The target is a PqqD family protein from Paracoccus. Its binding site consists of an exposed strand edge, the sheet and loops beside it, and a neighbouring helical surface, which together present hydrophobic patches bordered by acidic residues.

Target sequence: MILQLGSVDFCRKVQILAYIPSPDCVACDMEEGIAILDLHSNTYFSLDPVGASVWRAIEASPSTLDDLARGIAGEYDVTPEVCRPDIAGLLDDMMQHGLVRTA

The starting design is an 80-residue minibinder: NPNEKSYSFFYYIQIERLPDGKTYRVWVEDRGGKRWIWILLFKGGELYVLYVSSDDYDDEMVRLVKKFVKLHIKIEAALQ

Co-folded model of the target and the binder:
Amino acid sequence: MILQLGSVDFCRKVQILAYIPSPDCVACDMEEGIAILDLHSNTYFSLDPVGASVWRAIEASPSTLDDLARGIAGEYDVTPEVCRPDIAGLLDDMMQHGLVRTA
Amino acid sequence: NPNEKSYSFFYYIQIERLPDGKTYRVWVEDRGGKRWIWILLFKGGELYVLYVSSDDYDDEMVRLVKKFVKLHIKIEAALQ
Repeated sequence: MILQLGSVDFCRKVQILAYIPSPDCVACDMEEGIAILDLHSNTYFSLDPVGASVWRAIEASPSTLDDLARGIAGEYDVTPEVCRPDIAGLLDDMMQHGLVRTA
Repeated sequence: NPNEKSYSFFYYIQIERLPDGKTYRVWVEDRGGKRWIWILLFKGGELYVLYVSSDDYDDEMVRLVKKFVKLHIKIEAALQ
């Protein structure tokens, strides 16, 4: 059930997309990062520690790009503005390969 | 920027167990689109590299490929 607030269509045009994991993928911990397996294709995707942190955050709860940039920024002692382009690129790659989707 | 961190999302790794049940074919592609085909034998709990389609690889890549084949073997066993 989705809560709707009357005439808020204009507000939805500013809606920021949240990412959720694809149900067809499983993650396995590695020494320096994770492996994500697409069970339909037997294809593995290697992610380094930053990518692992991004994936774990999305796996824990729906996350926007801003949520992820802030989390990574705090973890690596950088500003969100510095890491945002890299995380956006990572999310685009994950979308392209079907590892995550928008909610 | 010294605070930039490199990451590797870019190894696309596809693994196929061959009909003999103990040999594995592995396709690896990196961020630049470079591709390797590996053939590995699983025997006695160890993996042995039998063939690589290019000599442009190092010991870190051998370790990576072996880790993914071992993971694949465990996942195959769990899915049976």

The binder's first strand pairs with the target's strand edge through backbone hydrogen bonds, Y11 to target S46 and I13 to target Y44. Its second helix lies across target C28, M30 and Y44. All structures and changes in binding described here come from prediction, not measurement. Each candidate is made from, and compared with, the best design so far, called the parent.

The first candidate carries F9->Y in the binder's first strand, where the phenylalanine rests against target L47 and L90. Predicted affinity is essentially unchanged, and the parent stays. The tyrosine only grazes target S46, L47 and D48, which suggests that the original ring packing contributes little in this design.

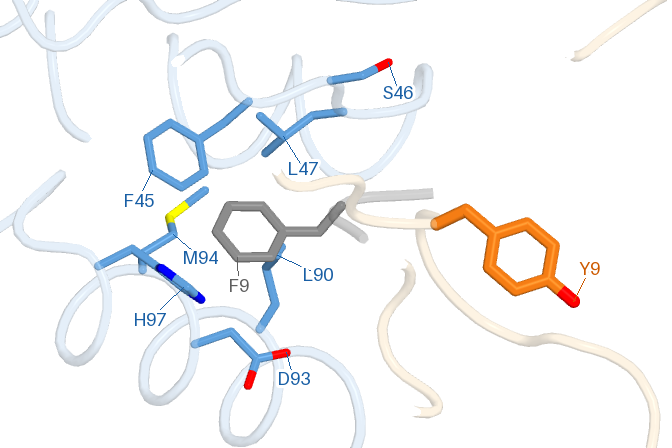
F9->Y, with the old side chain in gray, the new one in orange and target residues including L47 and L90 in blue. Each close-up shows one of several predicted models, with close polar atoms joined by dashes; the text goes by what most predictions agree on, which may be fewer bonds.

L71->F + H72->F alters adjacent positions in the second helix. Binder L71 contacts target C28 and Y44, while H72 lies against Y44 and hydrogen bonds to it. The modelled interaction gets weaker, and the pair is dropped. No reliable pose emerges. Crowding by the larger rings and loss of the histidine's hydrogen bond are both plausible causes.

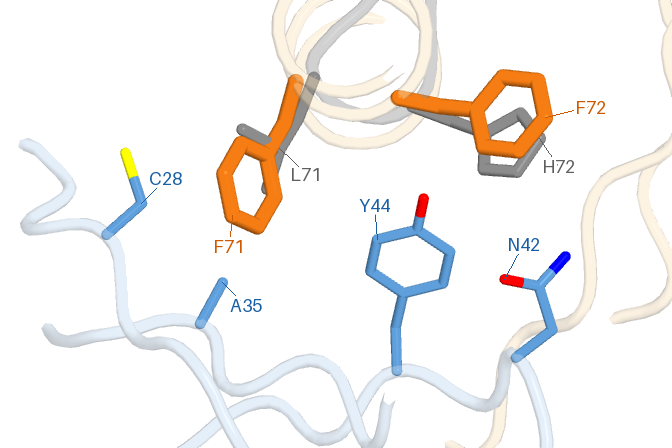
L71->F + H72->F beside target C28, A35, N42 and Y44.

I13->M changes a strand residue that meets target Y44 through a backbone hydrogen bond. Predicted binding holds level, so the parent keeps its isoleucine. Methionine makes the same bond, and binder F68 adds a contact with target F45. Another sizeable hydrophobic side chain appears compatible with the strand pairing.

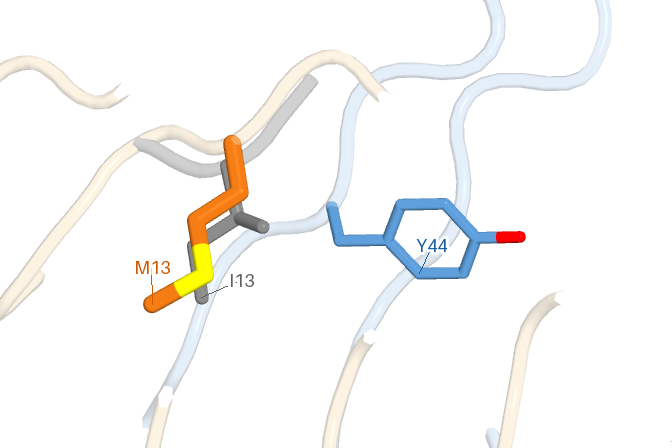
I13->M next to target Y44.

I13->V + F68->V combines a mutation at that position with one in the second helix, where F68 covers target M30, A35, Y44 and S46. Predicted affinity decreases, and the parent is retained. The complex is too uncertain for contacts to be assigned. Both mutations remove hydrophobic bulk, but their separate effects are unknown.

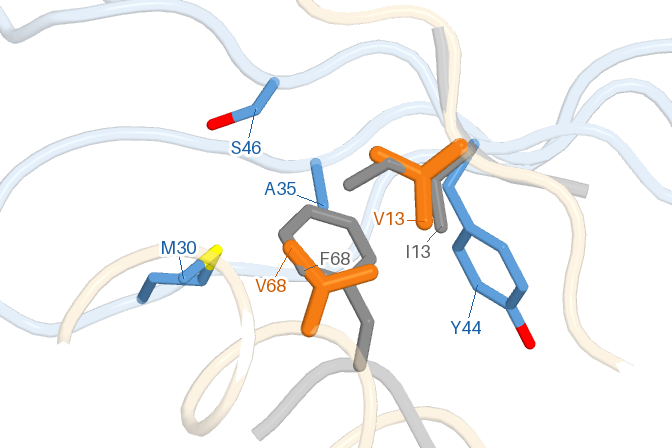
I13->V + F68->V with target M30, A35, Y44 and S46.

In F10->M + F68->V, the same helix mutation accompanies one at binder F10, a strand residue that only brushes target S46 and D93. The modelled interaction gets much stronger, and this candidate becomes the parent. M10 settles against target F45, L47 and D93, V68 touches Y44, and binder R31 gains a hydrogen bond to the backbone of target G89. Flexible methionine may fit between the target's strand and helix better than a rigid ring, although neither mutation is tested alone.

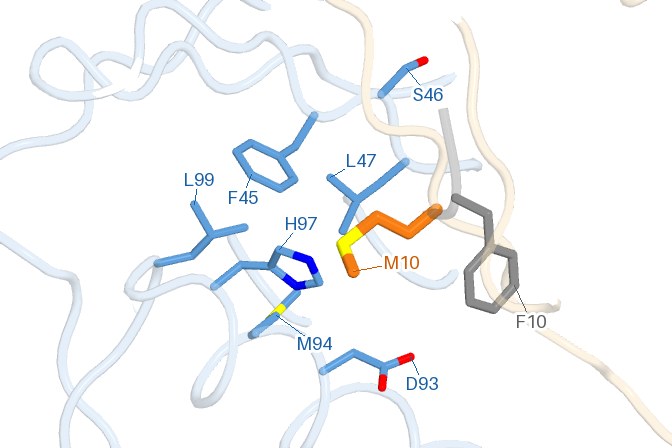
F10->M among target residues including F45, L47 and D93.

M10->I next replaces that methionine, which lies on target F45, L47 and D93. The mutation is predicted to weaken binding greatly, and M10 stays. Isoleucine reaches the same residues and also target L90, but the backbone of binder F9 loses a hydrogen bond to target D48. Branching close to the main chain may disturb the strand's fit, so hydrophobicity alone seems insufficient.

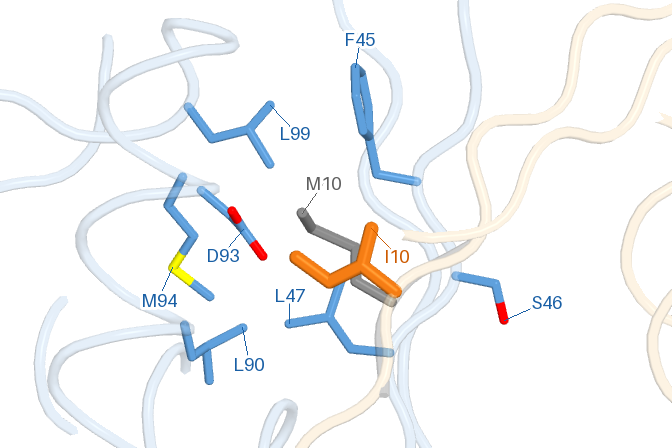
M10->I with target F45, L47, L90, D93 and their neighbours.

H72->V substitutes the helix histidine that both touches and hydrogen bonds to target Y44. Predicted affinity decreases sharply, and the histidine is kept. The candidate cannot be placed on the target with confidence. Valine is shorter and has no polar group, so loss of the interaction with Y44 is a likely explanation.

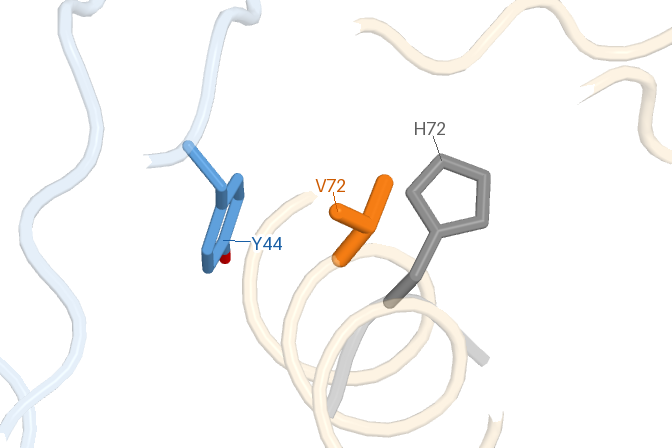
H72->V beside target Y44.

S8->K + H72->L changes the same partner of target Y44 together with binder S8, a loop residue that contacts target V50 and hydrogen bonds to D86. The modelled interaction gets far weaker, and neither mutation is adopted. There is again no dependable pose. Leucine, like phenylalanine and valine, lacks histidine's capacity for side-chain hydrogen bonding, though replacing the small serine with a long lysine may also contribute.

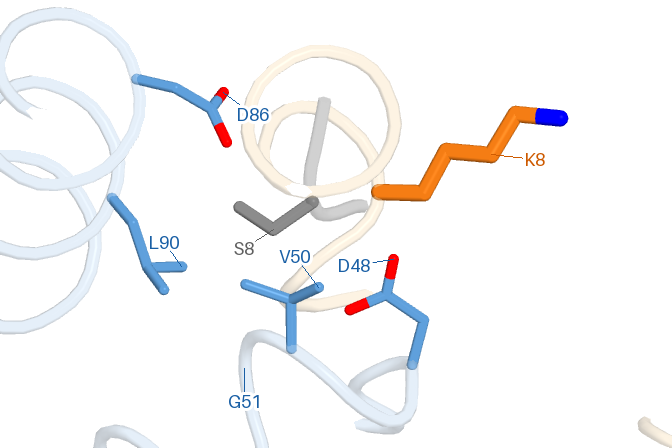
S8->K, overlaid on the parent's pose, near target D48, V50 and D86.

K67->Q affects a second-helix lysine that leans on target M30 and forms a salt bridge with E31. This mutation is predicted to strengthen binding and is carried forward. Glutamine contacts both target residues and hydrogen bonds to the side chain and backbone of E31. Its neutral amide, which can donate and accept hydrogen bonds, may match this loop better than lysine's charged tip.

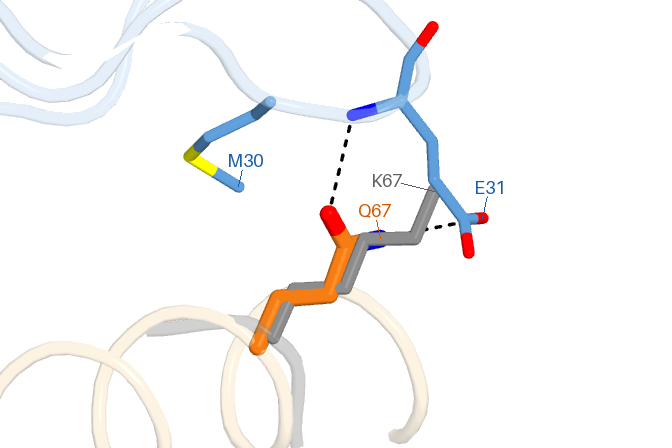
K67->Q with target M30 and E31.

F9->V + Q67->R replaces that glutamine, the partner of target M30 and E31, along with binder F9, which in this parent touches target D48 and bonds to it through the main chain. Predicted affinity decreases, leaving the parent in place. V9 preserves the D48 contacts, whereas R67 keeps only M30. The lost hydrogen bonds to E31 offer a plausible reason, but an effect of the valine cannot be excluded.

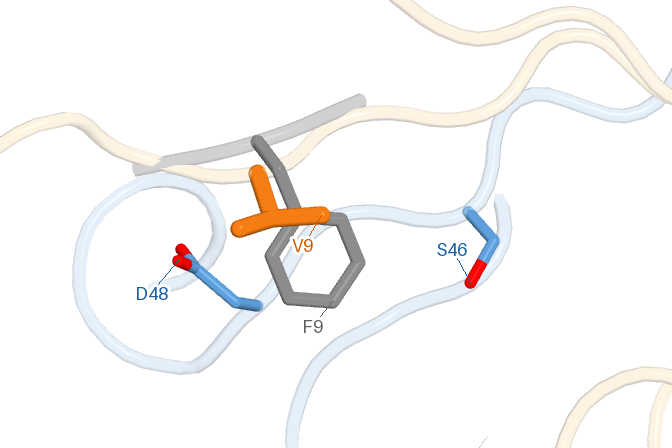
F9->V near target S46 and D48.

L71->K puts a charged residue where the helix leucine meets target C28 and Y44. The modelled interaction is about as strong as before, and L71 is retained. Lysine still touches C28 and hydrogen bonds to the backbone of target D29, but it leaves Y44, and binder F9 no longer rests on target D48. The polar gain may roughly offset the lost packing.

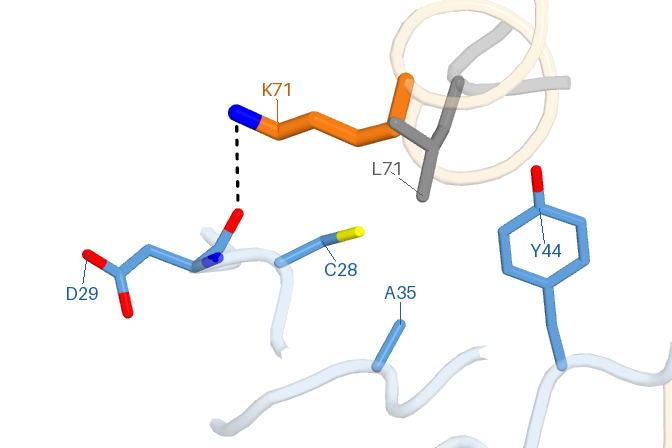
L71->K among target C28, D29, A35 and Y44.

F9->R + Y12->A removes two aromatic rings from the binder's strand, where F9 engages target D48 and Y12 lies against F45 and H97. Predicted affinity increases, and both mutations enter the parent. R9 maintains the D48 contacts and A12 still touches F45, while binder Q67 loses some contact with target E31 and V68 with M30. These contacts do not explain the gain, though a positive charge near D48 may help.

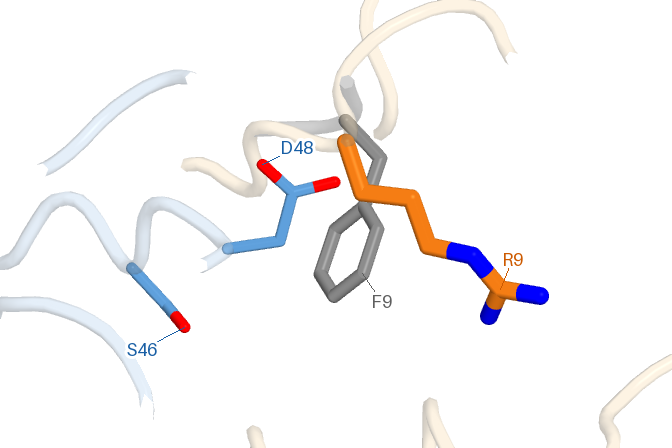
F9->R beside target S46 and D48.

I13->S introduces a small polar side chain at the strand position whose backbone pairs with target Y44. A large decrease in predicted affinity follows, and isoleucine remains. No trustworthy pose is obtained. Since methionine is tolerated here and the candidate containing valine fares worse, hydrophobic bulk may be needed to support the strand or the binder's fold.

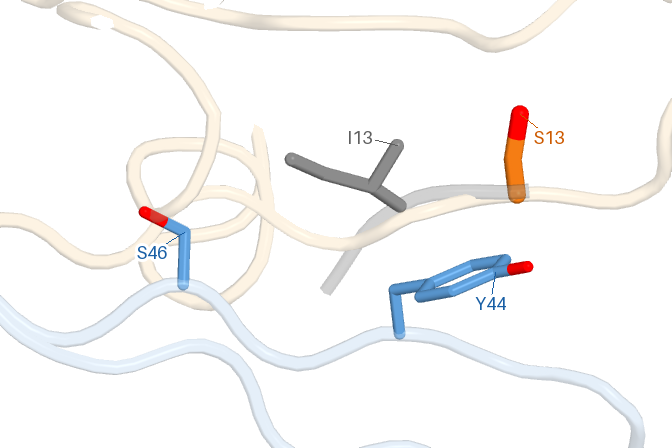
I13->S, overlaid on the parent's pose, with target Y44 and S46.

Y7->R lies in the loop before the first strand, where the tyrosine sits against target D86. The modelled interaction gets stronger, making this the new parent. Arginine makes only glancing contact with target D48 and D86, and binder L71 gains contact with target M30. With no salt bridge evident at R7, longer-range attraction to the acidic surface is a possible reason.

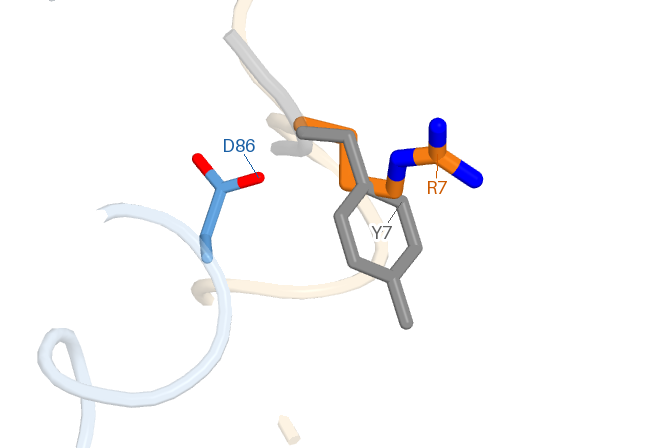
Y7->R near target D86.

R9->K + M10->S alters consecutive strand residues, of which R9 engages target D48 and M10 now contacts L47, L90 and D93. The pair is predicted to weaken binding substantially and is set aside. K9 retains the D48 contacts, but S10 reaches only L47. The second helix also shifts its contacts: binder R63 loses a salt bridge to target E32 as Q67 regains hydrogen bonds to E31. Reduced packing at position 10 is a likely contributor, although it is not isolated.

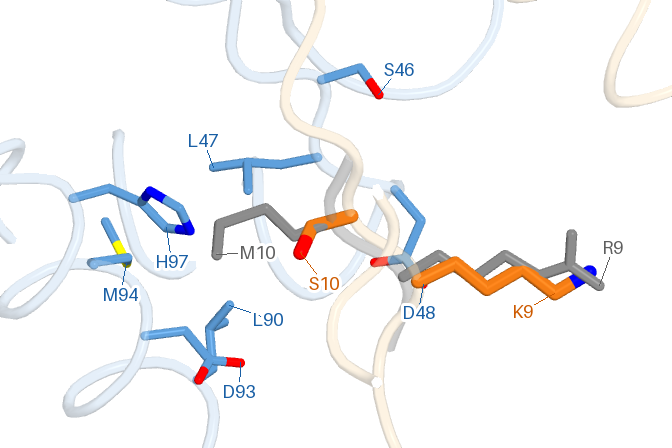
R9->K + M10->S with target residues including L47, D48, L90 and D93.

M10->F + Y11->S replaces the methionine on target L47, L90 and D93 and the tyrosine whose backbone pairs with S46. Predicted affinity decreases steeply, and the parent stands. S11 keeps the pairing, while F10 contacts target F45, L47, H97 and L99. Binder S8 loses its packing with target V50, R31 its packing with L90, and R9 a hydrogen bond to D48. The ring may displace this end of the interface, though removing the tyrosine could also matter.

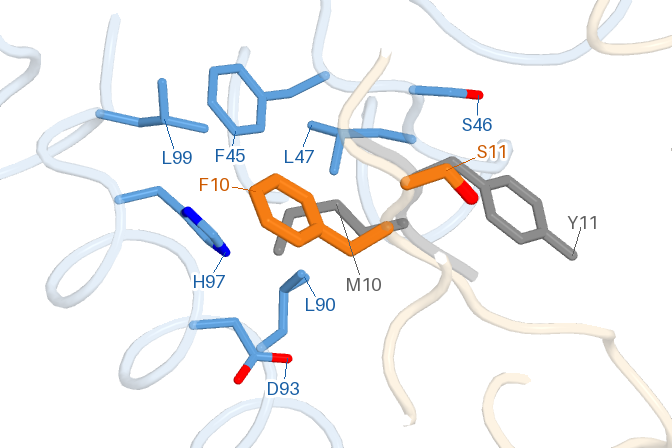
M10->F + Y11->S among target residues including F45, S46, L47, H97 and L99.

P2->K + N3->R adds positive charge to the binder's first helix, where P2 has no persistent target contact and N3 touches target V82. Predicted binding is little changed, so the parent is kept. Neither new side chain engages the target steadily, which probably accounts for the neutral result. Elsewhere, binder L64 gains contacts with target E32, S46 and D48, and R63 loses its packing with E32.

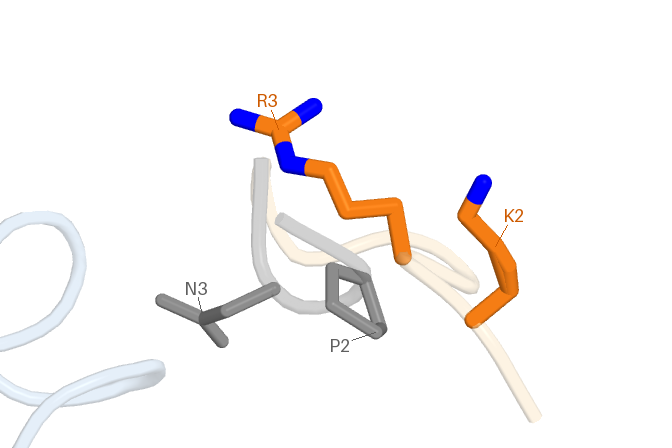
P2->K + N3->R, with the parent overlaid on the new pose and no target residue close enough to draw.

The best design overall is the parent established by Y7->R. Relative to the start it carries Y7->R + F9->R + F10->M + Y12->A + K67->Q + F68->V. Its predicted affinity is much higher, and its interface is modelled with confidence.

Final sequence: NPNEKSRSRMYAIQIERLPDGKTYRVWVEDRGGKRWIWILLFKGGELYVLYVSSDDYDDEMVRLVKQVVKLHIKIEAALQ

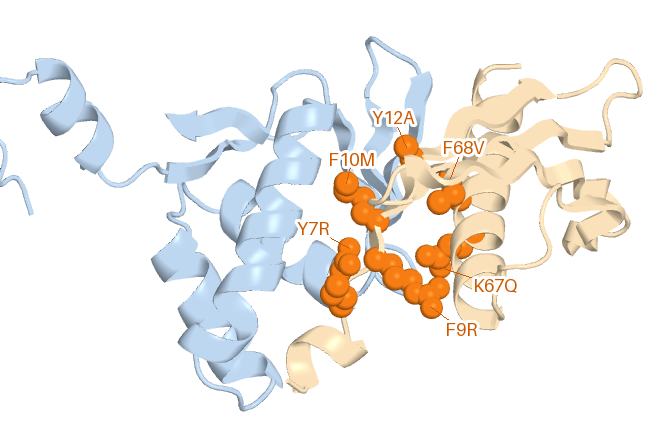
The final complex, with the target in pale blue, the binder in pale orange and side chains that differ from the start as orange spheres.

Against this target, the predictions favor a strand that extends the target's sheet, with binder positions 9, 11 and 13 pairing to the backbones of target D48, S46 and Y44. Position 9 keeps that pairing with varied side chains, and position 12 can be small. Position 13 appears to need a sizeable hydrophobic residue such as isoleucine or methionine. At position 10, methionine is preferred for packing on target L47, L90 and D93.

On the second helix, the predictions favor histidine at 72 to hydrogen bond with target Y44, which binder I15, V68, L71 and I75 surround with hydrophobic side chains, although position 71 tolerates lysine. Glutamine at 67 suits the target loop from M30 to E32. Near the acidic residues, the favored design has S8 hydrogen bonding to target D86, R31 bridging to D86 and D93, R63 bridging to E32, and arginines at 7 and 9. Positive charge does not help everywhere, as the candidates at binder positions 2, 3 and 67 indicate. The predictions argue most strongly against a nonpolar residue at 72, serine at 13, and branched, very small or aromatic replacements for M10.